Student: What are we starting from? The target is the UPF0102 protein A2672_00030, from the Patescibacteria group: MRVHNMIGERGEEIARQFLENKGYTIIECNYRTKRAEIDIIAKHKNKLVFVEVRTKHREQYGTPEETIDYKKRMRLKKNAAAYVHRKKYYGPFRIDAVCLVLDENAGLQRINHYENIVEN

The starting nanobody is: EVQLVESGGRLVRTGGSLRLSCAASGFTGTILIMGWFRQAPGKEREVVAAIFPSNGKTFHADSVKGRFTISRDNAKNTVYLQMNSLKPEDTAVYYCAAHIVERGSNTADLYWGQGTQVTVSS

The predicted pose of the binder on its target:
Amino acid sequence: MRVHNMIGERGEEIARQFLENKGYTIIECNYRTKRAEIDIIAKHKNKLVFVEVRTKHREQYGTPEETIDYKKRMRLKKNAAAYVHRKKYYGPFRIDAVCLVLDENAGLQRINHYENIVEN
Amino acid sequence: EVQLVESGGRLVRTGGSLRLSCAASGFTGTILIMGWFRQAPGKEREVVAAIFPSNGKTFHADSVKGRFTISRDNAKNTVYLQMNSLKPEDTAVYYCAAHIVERGSNTADLYWGQGTQVTVSS
């Protein structure tokens, strides 16, 4: 049984649908190269948006927001830079987070979208 | 203002079938997830099945896979739960629930119906 994998996969699917309901166009999910790992790449209002998805199974061991510390933000910044460099993208972009709390018995407990979590 | 109206719960015999429906109204945003939860006496409420109205992808709890099927009618903002091969363990109050993203919101709000009783007799 792959409870942790199912929770992560469900969290990413919910985040994708949430963004689409808000008018985001999903370009790619689970982008992985030797230099970058990005959960969701989307476009909104002519702006490229890199989205980090953080999912917790209940909050007894902390919130998903707590997992986005300075070290993680620097990694997200590096990943976005690598992507725009590789794709030769010269337009505006930002980095967002979508944080979810799931409970296998009750499903989605909460979802929060935080825009522009990494300064330029 | 948001209303979720369930129907279809009743007493059935073990092995029987039942179909629940739930219609959503009174909102201005979009439905992110809609589905069914249940609460048996003395137990915590648990997810049974859910569907994403936008693309029709579904989830079913392991305890009901192969027996229950969720479906949708987006024109009516309605979901259905077809329940086959019912067991006494399926006895519970079944609640419709929807996560609705209001226009401009960075969250999804959760709304509940009043519940409908399903009782499966031996």

Tutor: All structures and binding outcomes here come from computation, not measurement. Numbering runs sequentially along each chain. The binder's CDR1 and CDR2 lie against a target helix: Leu32, Ile33 and Phe52 together cover target Glu13, Ile14, Gln17 and Phe18. In CDR3, His99 and Asn106 hydrogen-bond to the backbone of target strand residues Leu108 and His113, respectively. The framework meets target Asn105 and Ala106.

Student: What does F52Y do?

Tutor: It is predicted to be neutral, so the start remains the working design. Binder Phe52 rests against target Glu13, Ile14 and Gln17. Tyrosine keeps only the Gln17 contact, while binder Ala108 gains one with target Phe18, perhaps compensating.

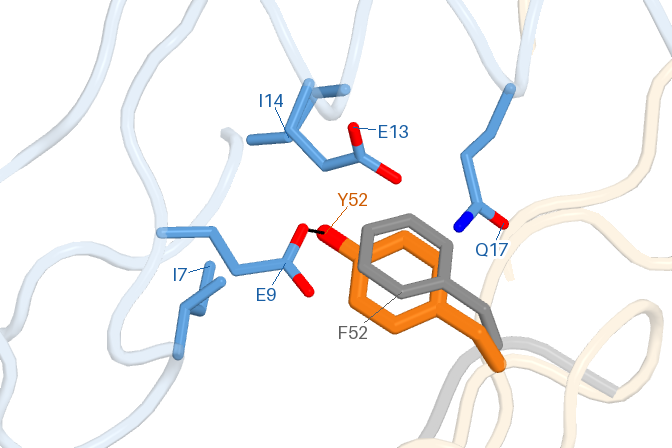
F52Y near target Glu13, Ile14 and Gln17, with the old side chain gray, the new one orange and target residues blue. The close-ups each come from a single predicted structure, whose polar contacts are dashed; the text follows the consensus of the predictions, so the two can differ.

Student: And A108V?

Tutor: This mutant ranks far lower. Binder Ala108 only grazes target Phe18 and Ile111, and with valine the nanobody cannot be placed reliably. There may be too little room for a branched side chain.

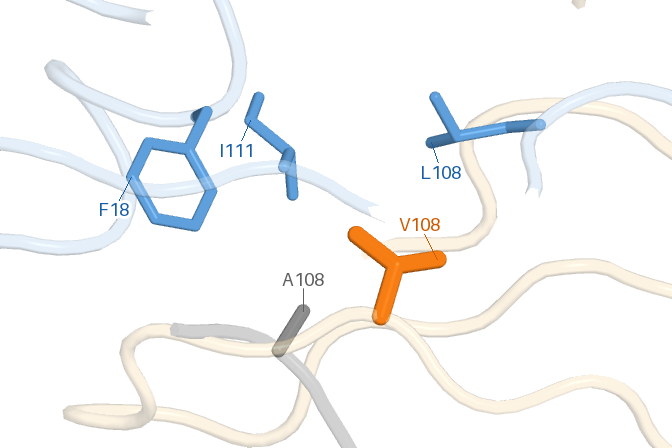
A108V beside target Phe18, Leu108 and Ile111.

Student: What about H99V?

Tutor: It is predicted to be severely damaging. Binder His99 both lies against target Leu108 and hydrogen-bonds to its backbone. Valine's side chain cannot make that bond, which may be why no convincing complex emerges.

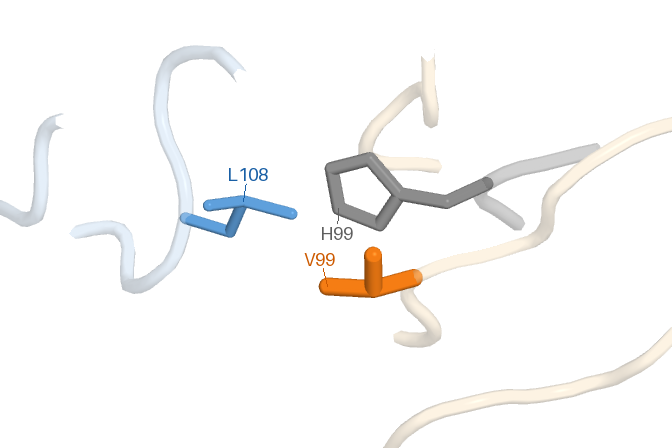
H99V beside target Leu108.

Student: How does T30S fare?

Tutor: It ranks higher and becomes the working design. Threonine and serine at this CDR1 position both just brush target Asn21, and binder Lys57 loses its salt bridge to target Glu13. The contacts do not explain the gain.

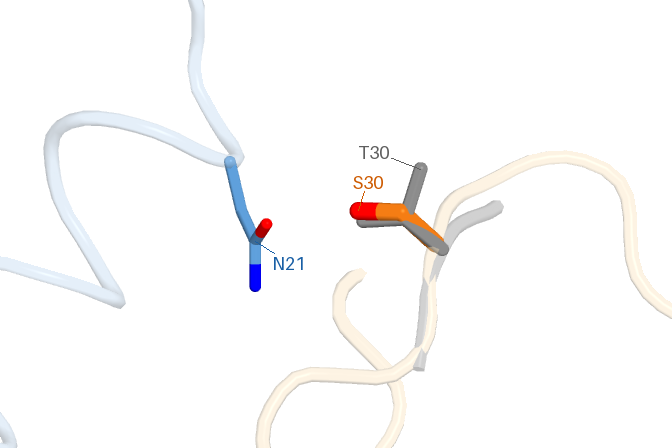
T30S near target Asn21.

Student: What happens with S30L/V101L?

Tutor: The pair is predicted to weaken binding greatly. Beforehand, binder Ser30 skims target Asn21 and binder Val101 leans on target Phe18; afterwards, the binding mode is uncertain. Either leucine might crowd the helix, but their effects cannot be separated.

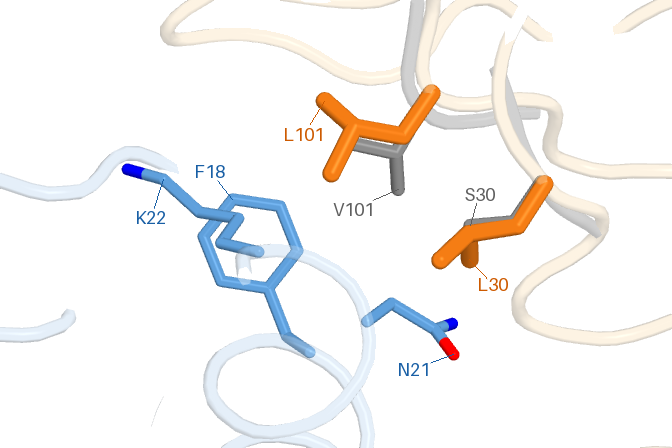
S30L/V101L laid onto the earlier design's pose, with target Phe18, Asn21 and Lys22.

Student: And S30K/S105R?

Tutor: This is predicted to be tolerated, without displacing the working design. Binder Lys30 reaches far enough to lie against target Asn21. Binder residue 105 hydrogen-bonds to target Lys22 through its backbone, which arginine supplies just as serine does.

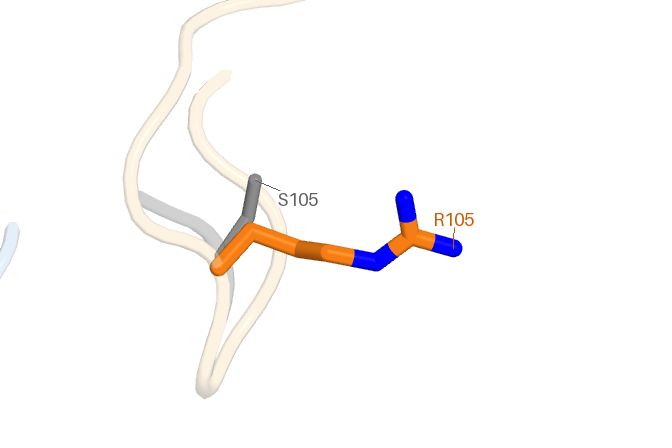
S105R, with no target residue close enough to draw.

Student: What does H99F do?

Tutor: It is predicted to be strongly deleterious. Binder Phe99 touches target Leu108 and Gln109 but loses the hydrogen bond to the Leu108 backbone. Valine cannot make that bond either, which suggests that hydrophobic contact is no substitute for it.

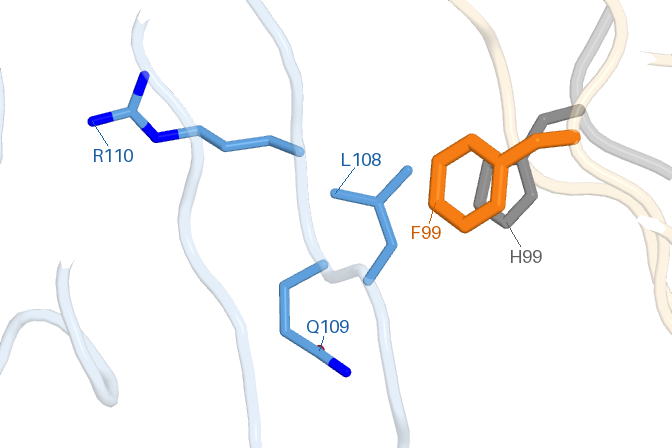
H99F beside target Leu108, Gln109 and Arg110.

Student: How about S30Y?

Tutor: It ranks much lower. Binder Tyr30 settles against target Asn21 and hydrogen-bonds to the backbone of target Phe18, but binder Ser105 loses its bond to target Lys22. The bulky ring may make its contacts at CDR3's expense.

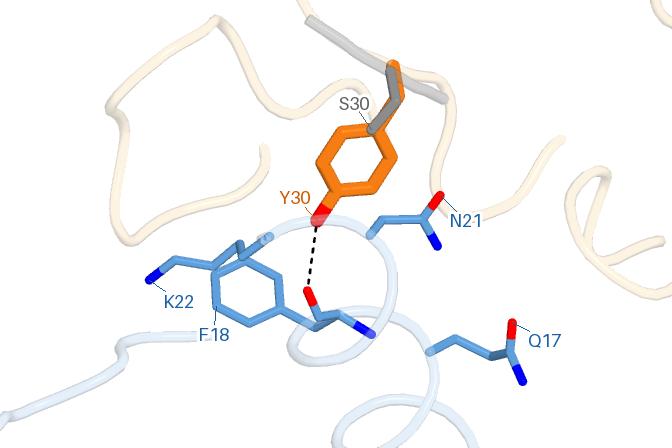
S30Y among target Gln17, Phe18, Asn21 and Lys22.

Student: And S54R, in CDR2?

Tutor: This replacement is predicted to strengthen binding greatly, and it joins T30S in the working design. Binder Ser54 hydrogen-bonds to target Gln17, whereas the longer, positive arginine lies against target Glu20 and forms a salt bridge with it. Binder Asn55 takes over the bond to Gln17, and binder Thr107 and Ala108 gain contacts with target Asn112 and Phe18, respectively. The benefit plausibly comes from adding a charge pair while Gln17 keeps a partner.

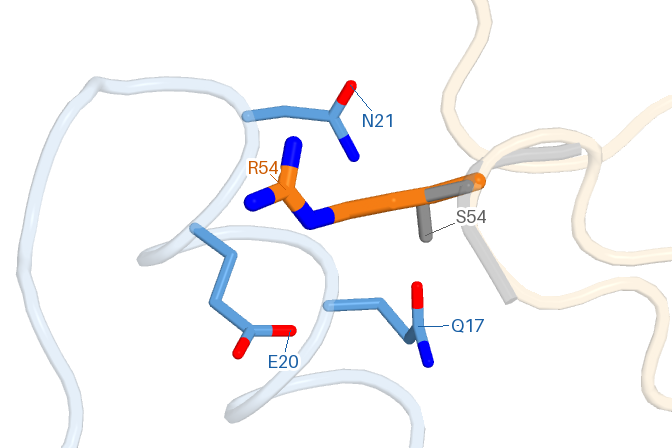
S54R beside target Gln17, Glu20 and Asn21.

Student: What about N55L?

Tutor: It is predicted to be very damaging. Leucine still touches target Gln17, but lacks the amide with which asparagine hydrogen-bonds to it. Binder Ile33 also loses contact with target Ile14, and binder Phe52 with target Glu13, so the polar link may help seat the loops.

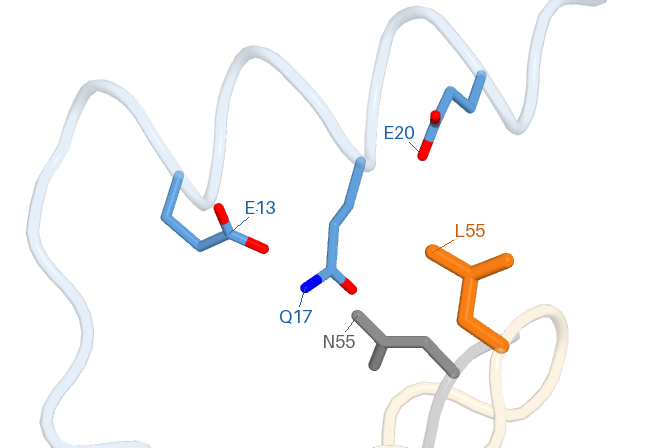
N55L near target Glu13, Gln17 and Glu20.

Student: How does N55D/F59W compare?

Tutor: It ranks about level and is not carried forward. Binder Asp55 keeps the bond to target Gln17 but brings a negative charge near target Glu13. Binder residue 59 shifts from target Arg10 to Met6. Binder Ala108 gains a backbone hydrogen bond with target Ile111, while binder Val47 loses one with target Asn105. These changes may cancel out.

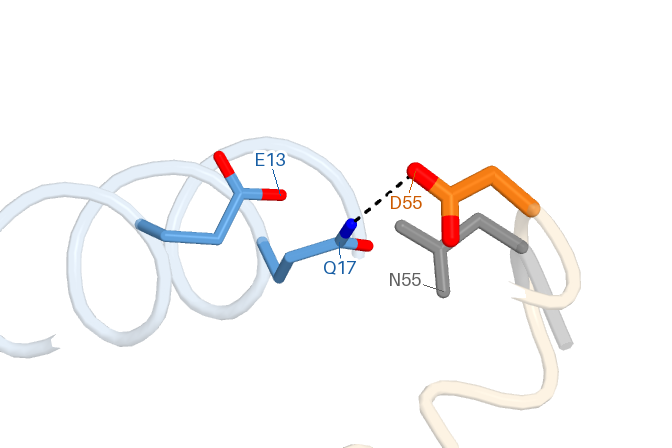
N55D near target Glu13 and Gln17.

Student: And V101I/R103D?

Tutor: The pair is predicted to be beneficial, and both replacements enter the working design. Binder Val101 touches only target Phe18; isoleucine, one carbon larger, also reaches Asn21 and Lys22. Binder residue 103 has no lasting target contact in either form. Meanwhile, binder Ile33 and Phe59 lose their packing against target Ile14 and Arg10, respectively. Isoleucine's wider reach is a plausible cause, but no mutant separates it from the charge reversal.

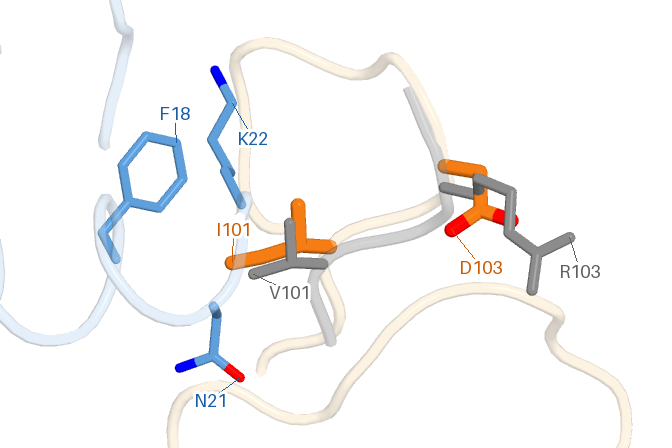
V101I/R103D with target Phe18, Asn21 and Lys22.

Student: What does F52N do?

Tutor: It is predicted to weaken binding sharply. Asparagine trades the ring's packing against target Ile14 and Gln17 for a hydrogen bond to Gln17. Since tyrosine is tolerated, this position seems to need a broad aromatic surface.

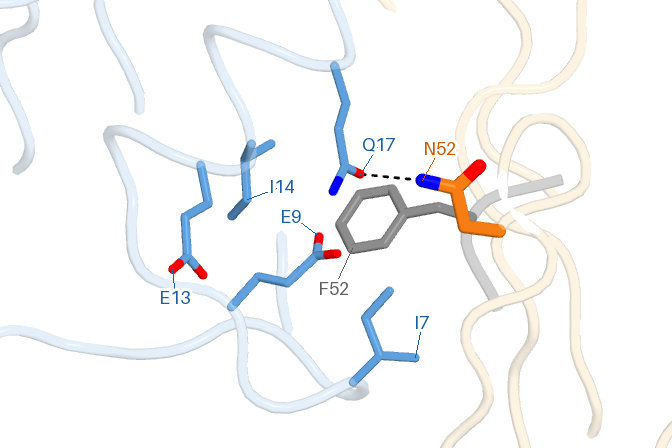
F52N near target Glu13, Ile14 and Gln17.

Student: How about I31E?

Tutor: It ranks far lower. Binder Ile31 has only glancing contact with target Asn21, yet the mutant has no dependable placement. The contacts leave this unexplained, though glutamate might disturb CDR1 or repel target Glu20.

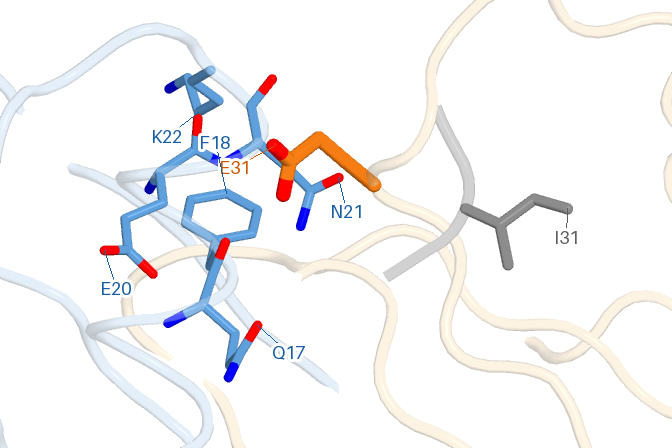
I31E laid onto the earlier design's pose, with target Gln17, Phe18, Glu20, Asn21 and Lys22.

Student: And L32D/K57S?

Tutor: Together they are predicted to be highly deleterious. In the working design, binder Leu32 covers target Gln17 and Phe18, and binder Lys57 again forms a salt bridge with target Glu13. The mutant yields no trustworthy complex. Putting a charge against an aromatic ring, removing the salt bridge, or both could be responsible.

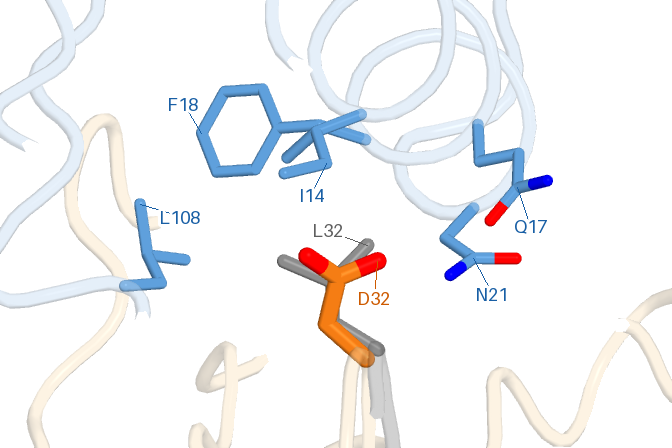
L32D among target Ile14, Gln17, Phe18, Asn21 and Leu108.

Student: What happens with F59E?

Tutor: It is predicted to be neutral, and the working design stays. Binder Phe59 now scarcely meets target Arg10, whereas glutamate forms a salt bridge with it. However, binder Ile101 loses contact with target Lys22. That loss, or the cost of stripping water from the charges, may offset the bridge.

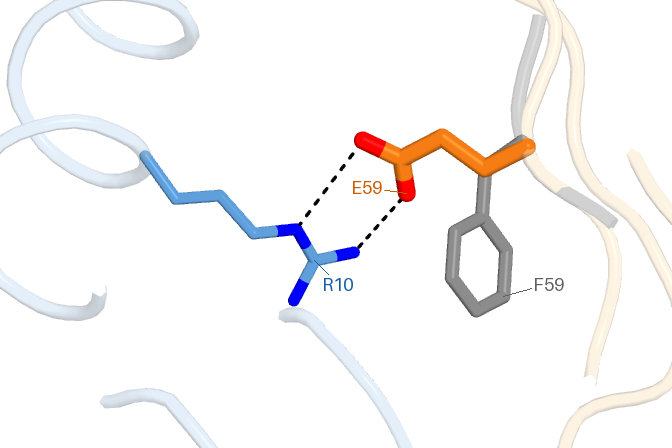
F59E beside target Arg10.

Student: And S30Y/F59R?

Tutor: This mutant ranks much lower. Binder Ser30 hydrogen-bonds to target Asn21 in the working design, while tyrosine merely rests against it. Binder Arg59 puts a positive charge near target Arg10. Repulsion may contribute, but S30Y alone is already very damaging in an earlier background.

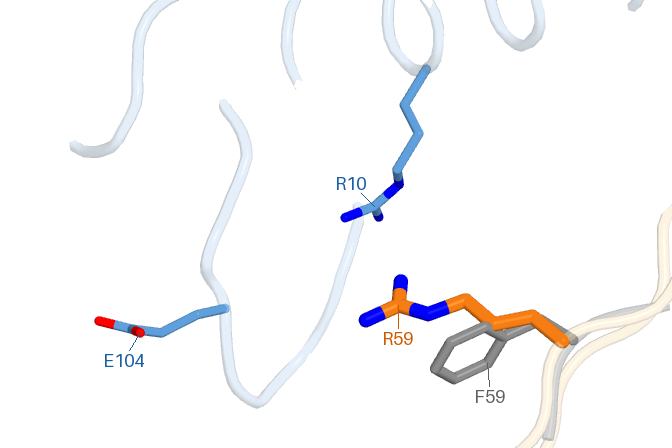
F59R near target Arg10 and Glu104.

Student: Which design ranks highest overall?

Tutor: The one carrying T30S/S54R/V101I/R103D. It ranks far higher than the start, and its interface is predicted with confidence.

Its sequence is: EVQLVESGGRLVRTGGSLRLSCAASGFTGSILIMGWFRQAPGKEREVVAAIFPRNGKTFHADSVKGRFTISRDNAKNTVYLQMNSLKPEDTAVYYCAAHIIEDGSNTADLYWGQGTQVTVSS

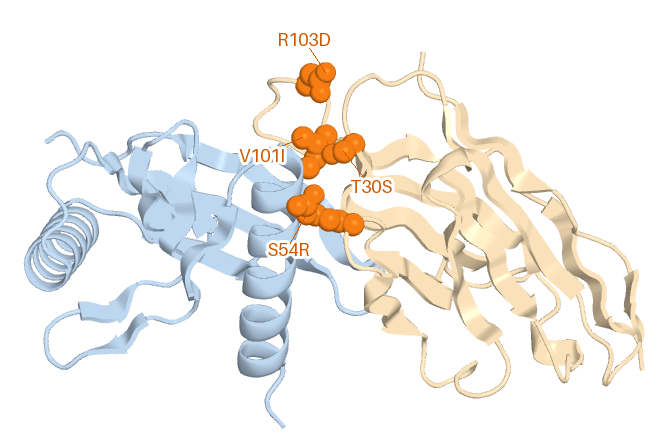
The whole final complex, with the target pale blue, the binder pale orange and side chains that differ from the start as orange spheres.

Student: So what does this target want from a binder?

Tutor: The predictions favor hydrophobic cover over the helix around target Ile14 and Phe18: an aromatic ring at binder position 52, leucine at 32, isoleucine at 101 and a small alanine at 108. The evidence for 32 and 101 comes only from paired replacements.

Around that patch, they favor matched polar partners. Binder Arg54 and Lys57 pair with target Glu20 and Glu13, while binder Asn55 and Ser30 hydrogen-bond to target Gln17 and Asn21. Along the strands, binder His99 and Asn106 bond to the backbone of target Leu108 and His113.

They disfavor hydrophobic replacements that remove the hydrogen bonds at binder positions 55 and 99, as well as tyrosine at 30, glutamate at 31, asparagine at 52 and valine at 108. In these predictions, a new contact often brings no advantage when an existing one is lost to make it.